# Mutating a minibinder against 4a-hydroxytetrahydrobiopterin dehydratase

The target was 4a-hydroxytetrahydrobiopterin dehydratase from Dothideomycetes fungi.

Target sequence: MQPKIATGEDENKVKSELEELVSSGWQLDKNEVQVAKTYHLASYRNVKFLSLEIMSRSQLKNHHPVLTTTVSSVTVHWTTHNPPGLTEKDTLMAKYCDNVAEIIGTVDPEESKKCGSAQSQI

The site was a helical surface, and the binder a 66-residue miniprotein.

Starting binder sequence: NEESEEERERQELIQELINLIKKYMPGDLSEGQIKLLIRIFLDQNGFEDPDEALKEFEAFLKFFAQ

Predicted complex (target, then binder):
Amino acid sequence: MQPKIATGEDENKVKSELEELVSSGWQLDKNEVQVAKTYHLASYRNVKFLSLEIMSRSQLKNHHPVLTTTVSSVTVHWTTHNPPGLTEKDTLMAKYCDNVAEIIGTVDPEESKKCGSAQSQI
Amino acid sequence: NEESEEERERQELIQELINLIKKYMPGDLSEGQIKLLIRIFLDQNGFEDPDEALKEFEAFLKFFAQ
Repeated sequence: MQPKIATGEDENKVKSELEELVSSGWQLDKNEVQVAKTYHLASYRNVKFLSLEIMSRSQLKNHHPVLTTTVSSVTVHWTTHNPPGLTEKDTLMAKYCDNVAEIIGTVDPEESKKCGSAQSQI
Repeated sequence: NEESEEERERQELIQELINLIKKYMPGDLSEGQIKLLIRIFLDQNGFEDPDEALKEFEAFLKFFAQ
């Protein structure tokens, strides 16, 4: 993994934090300048709940993600534009997302699908 | 003194916010989820008037619970 870490960052610290995030399901993009994760939720109410938590924290920290929602999922992308690259702001916000998603509760991708769970049918 | 009085007023507001959640979403959220929702609301709104805070939270819950 060769992340593009922004100028002025502690590269070893940010790289170590990124390794933790990858182990928890975050993925570097093809340009290695952002990290992304998709959370799967059991209900649209929880999609709204997670989205609200992320947006509210983003406003408080003045650091904003790209969010994409579906009826059953939230995808979050973190990167920094000035200076460009990955920063500790990105890794801290990604860790925050993991923490609140755990409190709200997530499901496996298979369970979030109508037909994907053996428990839901038979 | 002032810390104790301010904390008491904050705890009273928090309990009333909890009561509203239970009114609109009975048995629906875990204790951790309830605390998370209340924390975000208080951080975002910064209300000094508890009656206005409760009105706004109730309106939000009517939307959020659907």

The target offered hydrophobic side chains (F49, L52, L60, V100, I103, I104) among charged and polar ones (R45, K48, E53, S56, R57, Q59). The binder initially met them with M25 and D28 in a loop, Q33, L36, L37 and I40 on helix 2, and F60 and F64 on helix 3.

All structures and effects described here were computed, not measured.

## L37G + F60W

Predicted binding after L37G + F60W was much weaker than at the start. Binder L37 had rested against target F49, and binder F60 against target L52. The mutant could not be placed reliably. Glycine removes a side chain and destabilizes helices, while tryptophan adds bulk, so either could have contributed.

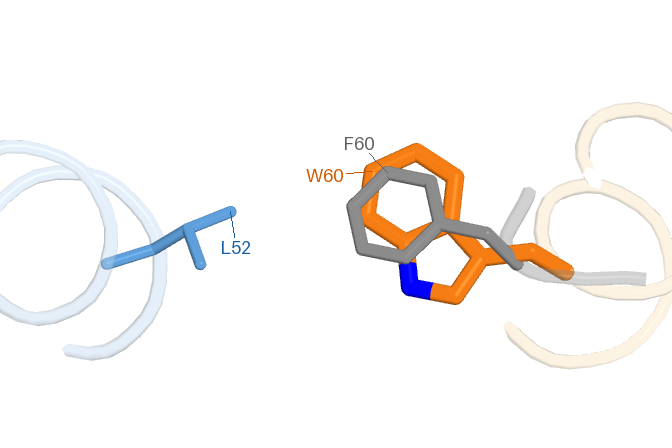
F60W near target L52, overlaid on the earlier pose, with the old side chain gray, the new one orange and the target blue. Throughout, dashed lines are the polar contacts of just the one model drawn; the text follows the consensus of the predictions, so the two can differ.

## L36K + F64L

This mutant's modelled affinity sank below that of the starting design. Binder L36 had nestled among target F49, E53, V100, I103 and I104, and binder F64 against target R45 and F49. The new arrangement was uncertain, but lysine's charge plausibly suited its largely hydrophobic surroundings poorly.

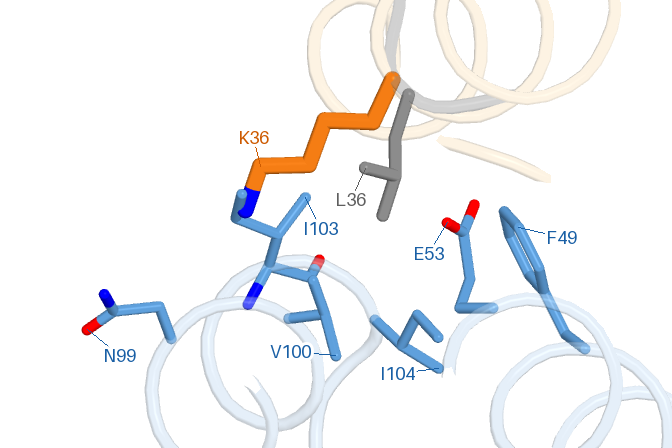
L36K overlaid on the earlier pose, near target F49, E53, V100, I103 and I104.

## Q33N + Q44S

In silico, Q33N + Q44S looked like a downgrade, with no dependable binding geometry. Binder Q33 had touched target F49 and hydrogen-bonded to the backbone of target I103 and I104, whereas binder Q44 only grazed target S56 and Q59. Asparagine, one carbon shorter, may not have reached that backbone.

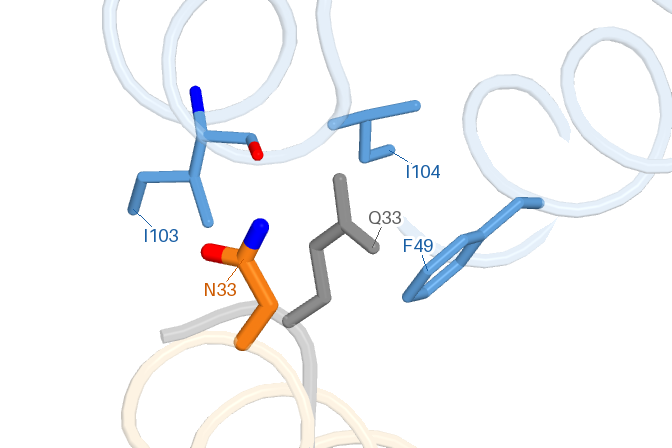
Q33N overlaid on the earlier pose, near target F49, I103 and I104.

## D28W + L37K + I40K

With these mutations, the target was predicted to find the binder a far looser partner. They removed the carboxylate paired with target R45 and put lysines where hydrophobic residues had met target F49, E53 and S56. No trustworthy complex emerged to distinguish these possible costs.

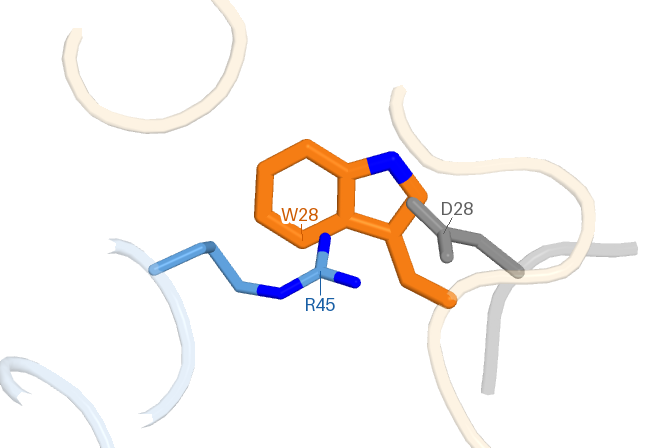
D28W overlaid on the earlier pose, near target R45.

## L36Y + F64W

Computed binding after L36Y + F64W was weaker, and the binder's placement unclear. Both original side chains had touched target F49, so larger aromatics may have crowded that patch.

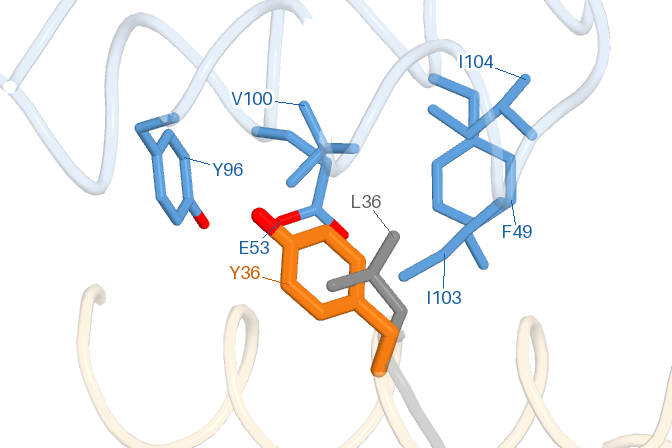
L36Y overlaid on the earlier pose, near target F49, E53, V100, I103 and I104.

## S30D + F63Y + F64Y

This mutant's predicted affinity fell below the starting level. Binder S30, in a loop, had no lasting target contact, and binder F63 only brushed target K48. Tyrosine at binder position 64 may have brought an awkward hydroxyl toward target F49, though the structure was too uncertain to tell.

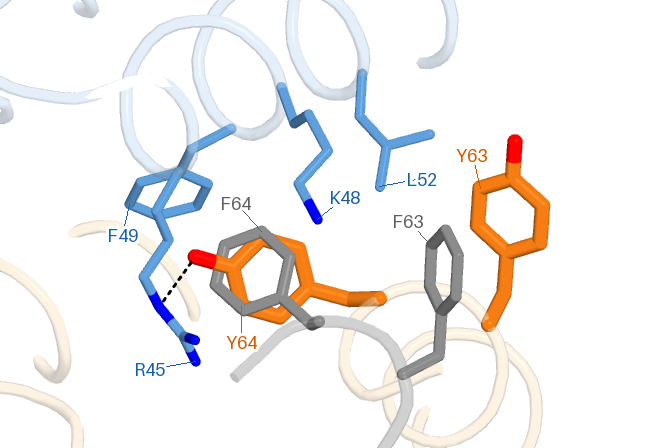
F64Y and F63Y near target R45, K48, F49 and L52.

## L29A + F60D + F64E

Modelling marked this combination as a downgrade and left its binding mode unresolved. Binder loop residue L29 had lightly touched target R45 and F49. Although target R45 and K48 were positive, acids on binder helix 3 probably sacrificed hydrophobic contact with target F49 and L52.

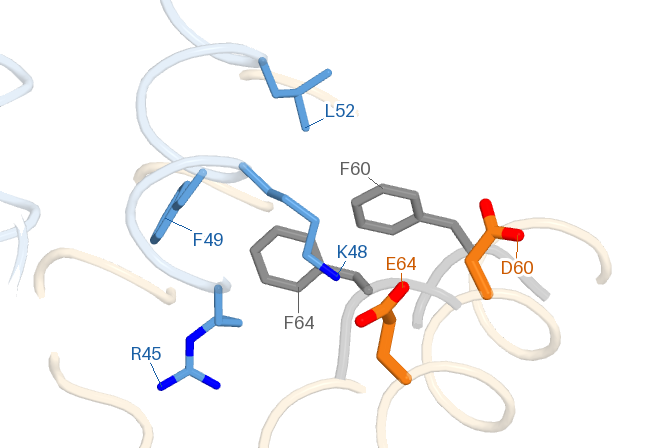
F64E and F60D overlaid on the earlier pose, near target R45, K48, F49 and L52.

## M25F + Q44N + F64L

These mutations made the binder a tighter predicted partner, and this became the best design so far. Binder F25 kept methionine's contact with target R45. Binder N44 hydrogen-bonded to target S56, which glutamine had only grazed, and binder L64 reached target K48 as well as R45 and F49. Binder D43 also gained a salt bridge to target R57.

The new polar pairings may have helped, but no mutation was isolated. Since F64L was accommodated here, L36K looked the likelier culprit in the earlier pair.

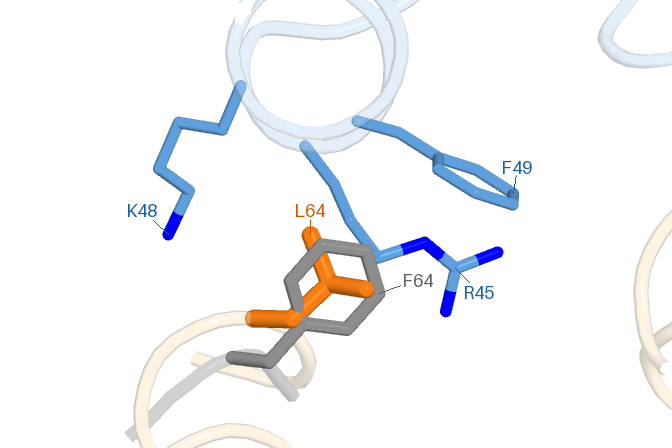
F64L near target R45, K48 and F49.

## F63M + A65S

Expected binding after F63M + A65S was weaker than for the best design so far. Binder position 63 kept its backbone hydrogen bond to target K48, but methionine lay against target L52, whereas the ring had covered K48. Binder S65 lost alanine's faint contact with target R45. An aromatic face may better suit lysine's long hydrocarbon stem.

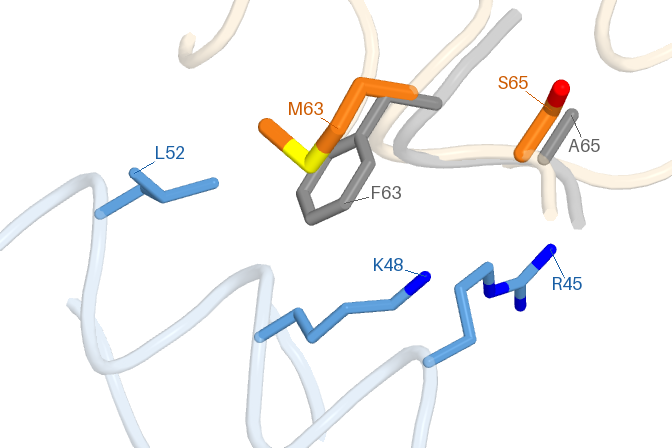
F63M and A65S near target R45, K48 and L52.

## I14A + I40M

This mutant's computed affinity rose above the best design so far, and both mutations were kept. Binder M40 touched target E53, as isoleucine had, while position 14 on helix 1 had no regular target contact in either form. The contacts did not explain the gain.

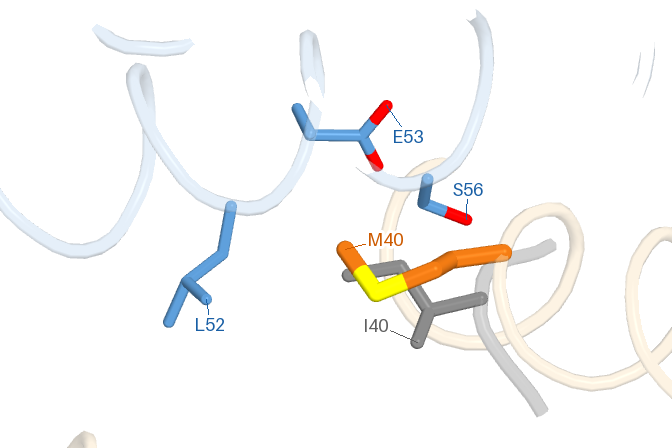
I40M near target L52, E53 and S56.

## L29Q + R39V + M40F

In silico, this was a large downgrade, lacking a credible placement. Binder L29 had skimmed target R45, and binder R39 target Y96 and V100. At binder position 40, a rigid ring may have fitted beside target E53 less well than either aliphatic residue, although the other mutations could have contributed.

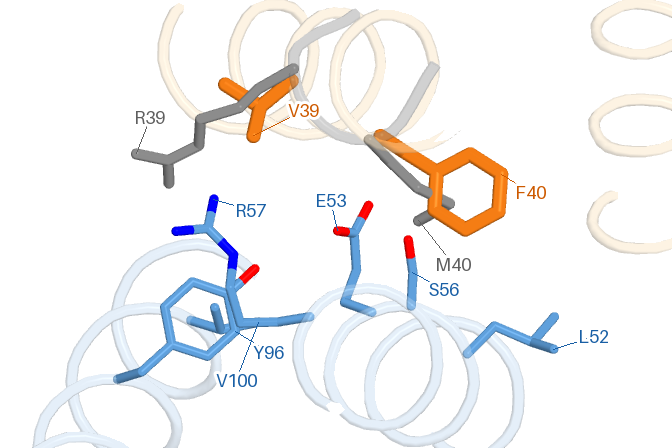
M40F and R39V near target L52, E53, S56, R57, Y96 and V100.

## G32K + F60V

The target was expected to find this mutant a tighter partner, and both mutations were carried forward. Binder K32, like glycine, only grazed target I103. Binder V60 largely withdrew from target L52, while binder L64 picked up L52 and left target R45. Binder Q33 lost its packing against target I104. Lysine may have stabilized helix 2, or valine may have let helix 3 settle differently.

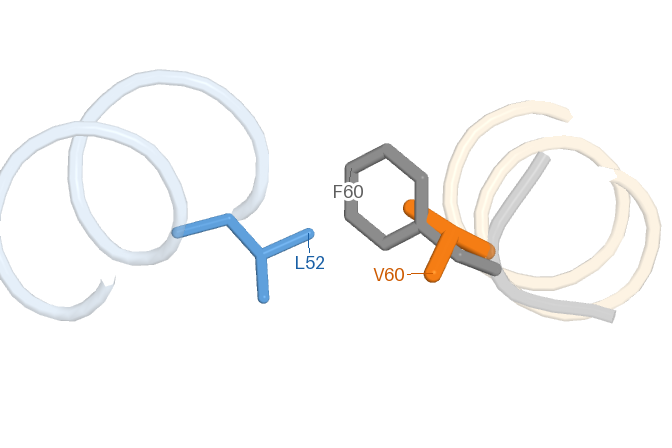
F60V near target L52.

## E16I + I21A

Predicted binding after E16I + I21A was stronger, making this the best design so far. Neither helix 1 position consistently touched the target before or after, suggesting an indirect effect.

Binder K32 now leaned on target I103, binder Q33 regained target I104, and binder N44 moved its hydrogen bond to the backbone of target S56. Meanwhile, binder F25 and D43 lost their packing against target R45 and L60, respectively.

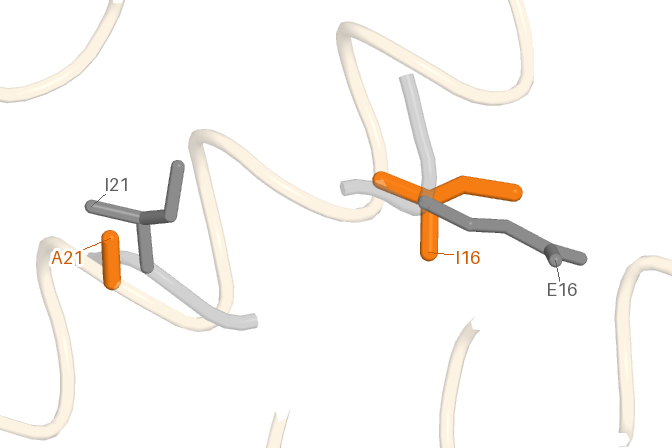
E16I and I21A, with no target residue close enough to draw.

## L29Y + L36V + L37V

This mutant's modelled affinity sank far below the best design so far, and its orientation was undetermined. Both helix 2 leucines had covered target F49. Valine is shorter and less comfortable in helices, which could explain the loss, though the loop tyrosine might also have interfered.

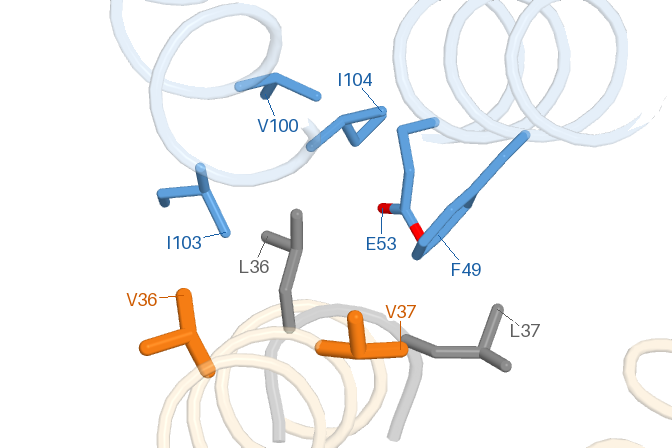
L36V and L37V near target F49, E53, V100, I103 and I104.

## P26G + K55A

Computationally, P26G + K55A looked like a severe downgrade, without a reliable complex. Neither binder residue had maintained contact with the target. Glycine may have loosened the loop, or losing lysine may have disturbed helix 3.

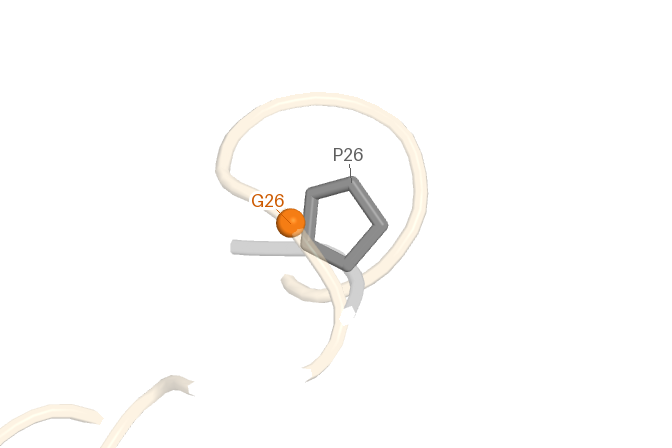
P26G overlaid on the earlier pose, with no target residue close enough to draw.

## L29Y + L36N

These mutations made the binder a much looser predicted partner. Binder Y29 hydrogen-bonded to target N46 and lay against target F49, but binder N36 retained only target I103 from leucine's broad patch. The binder shifted: its L37 and M40 reached target I103 and V100, while its Q33 lost packing against target F49 and I103. The new contacts apparently could not replace a hydrophobic anchor.

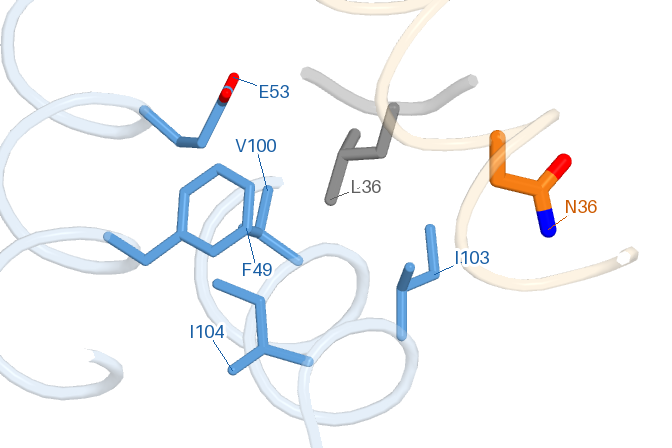
L36N near target F49, E53, V100, I103 and I104.

## L37I + F63I

Modelled binding after L37I + F63I was much weaker. Binder I37 still touched target F49. Binder I63 kept the backbone hydrogen bond to target K48 but no longer rested against it, and binder Q33 lost packing against target I104. As with F63M, losing the ring may have mattered, though these modest changes hardly explained so large a drop.

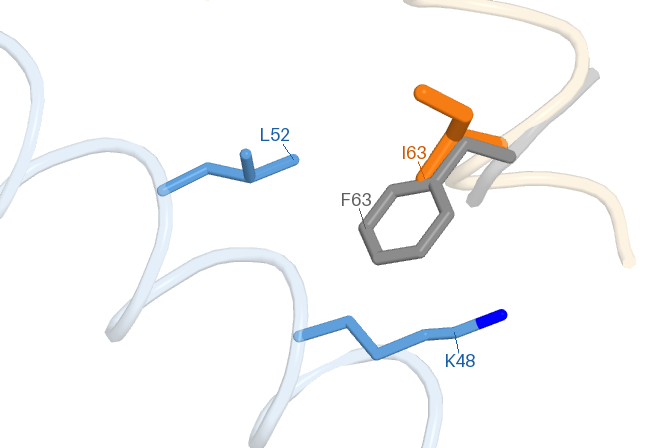
F63I near target K48 and L52.

## The final design and the target's preferences

The overall best design carried I14A + E16I + I21A + M25F + G32K + I40M + Q44N + F60V + F64L. It was predicted to bind far better than the start, with a confidently modelled interface.

Final binder sequence: NEESEEERERQELAQILINLAKKYFPGDLSEKQIKLLIRMFLDNNGFEDPDEALKEFEAVLKFLAQ

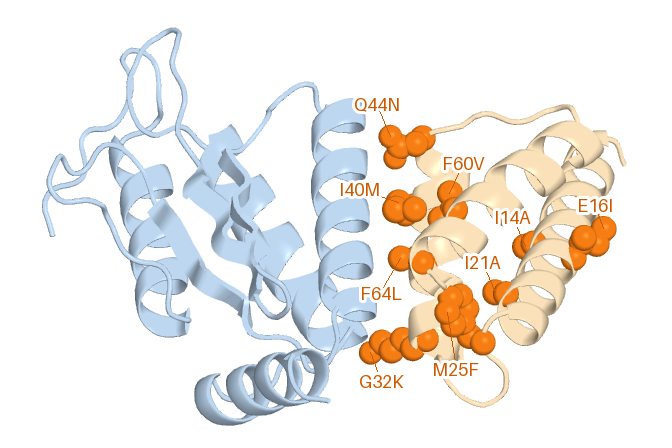
The final complex, with the target pale blue, the binder pale orange and side chains differing from the start as orange spheres.

The predictions favored an interface centered on binder helix 2. Its L36 spanned target F49, V100, I103 and I104, its L37 also covered F49, and its Q33 reached the backbone of target I103 and I104. Further along, flexible binder M40 lay across target L52, E53 and S56, and the short amide of binder N44 hydrogen-bonded to S56.

Around that center, the favored binder had acidic D28 opposite target R45, aromatic F63 against target K48, and aliphatic L64 against target K48 and F49.

Because mutations came in groups, individual preferences remained inferences. On the binder, the predictions argued against changing the size or polarity of L36, replacing L37, shortening Q33, putting lysine or phenylalanine at 40, placing acids at 60 and 64, removing the ring at 63, or exchanging P26 for glycine.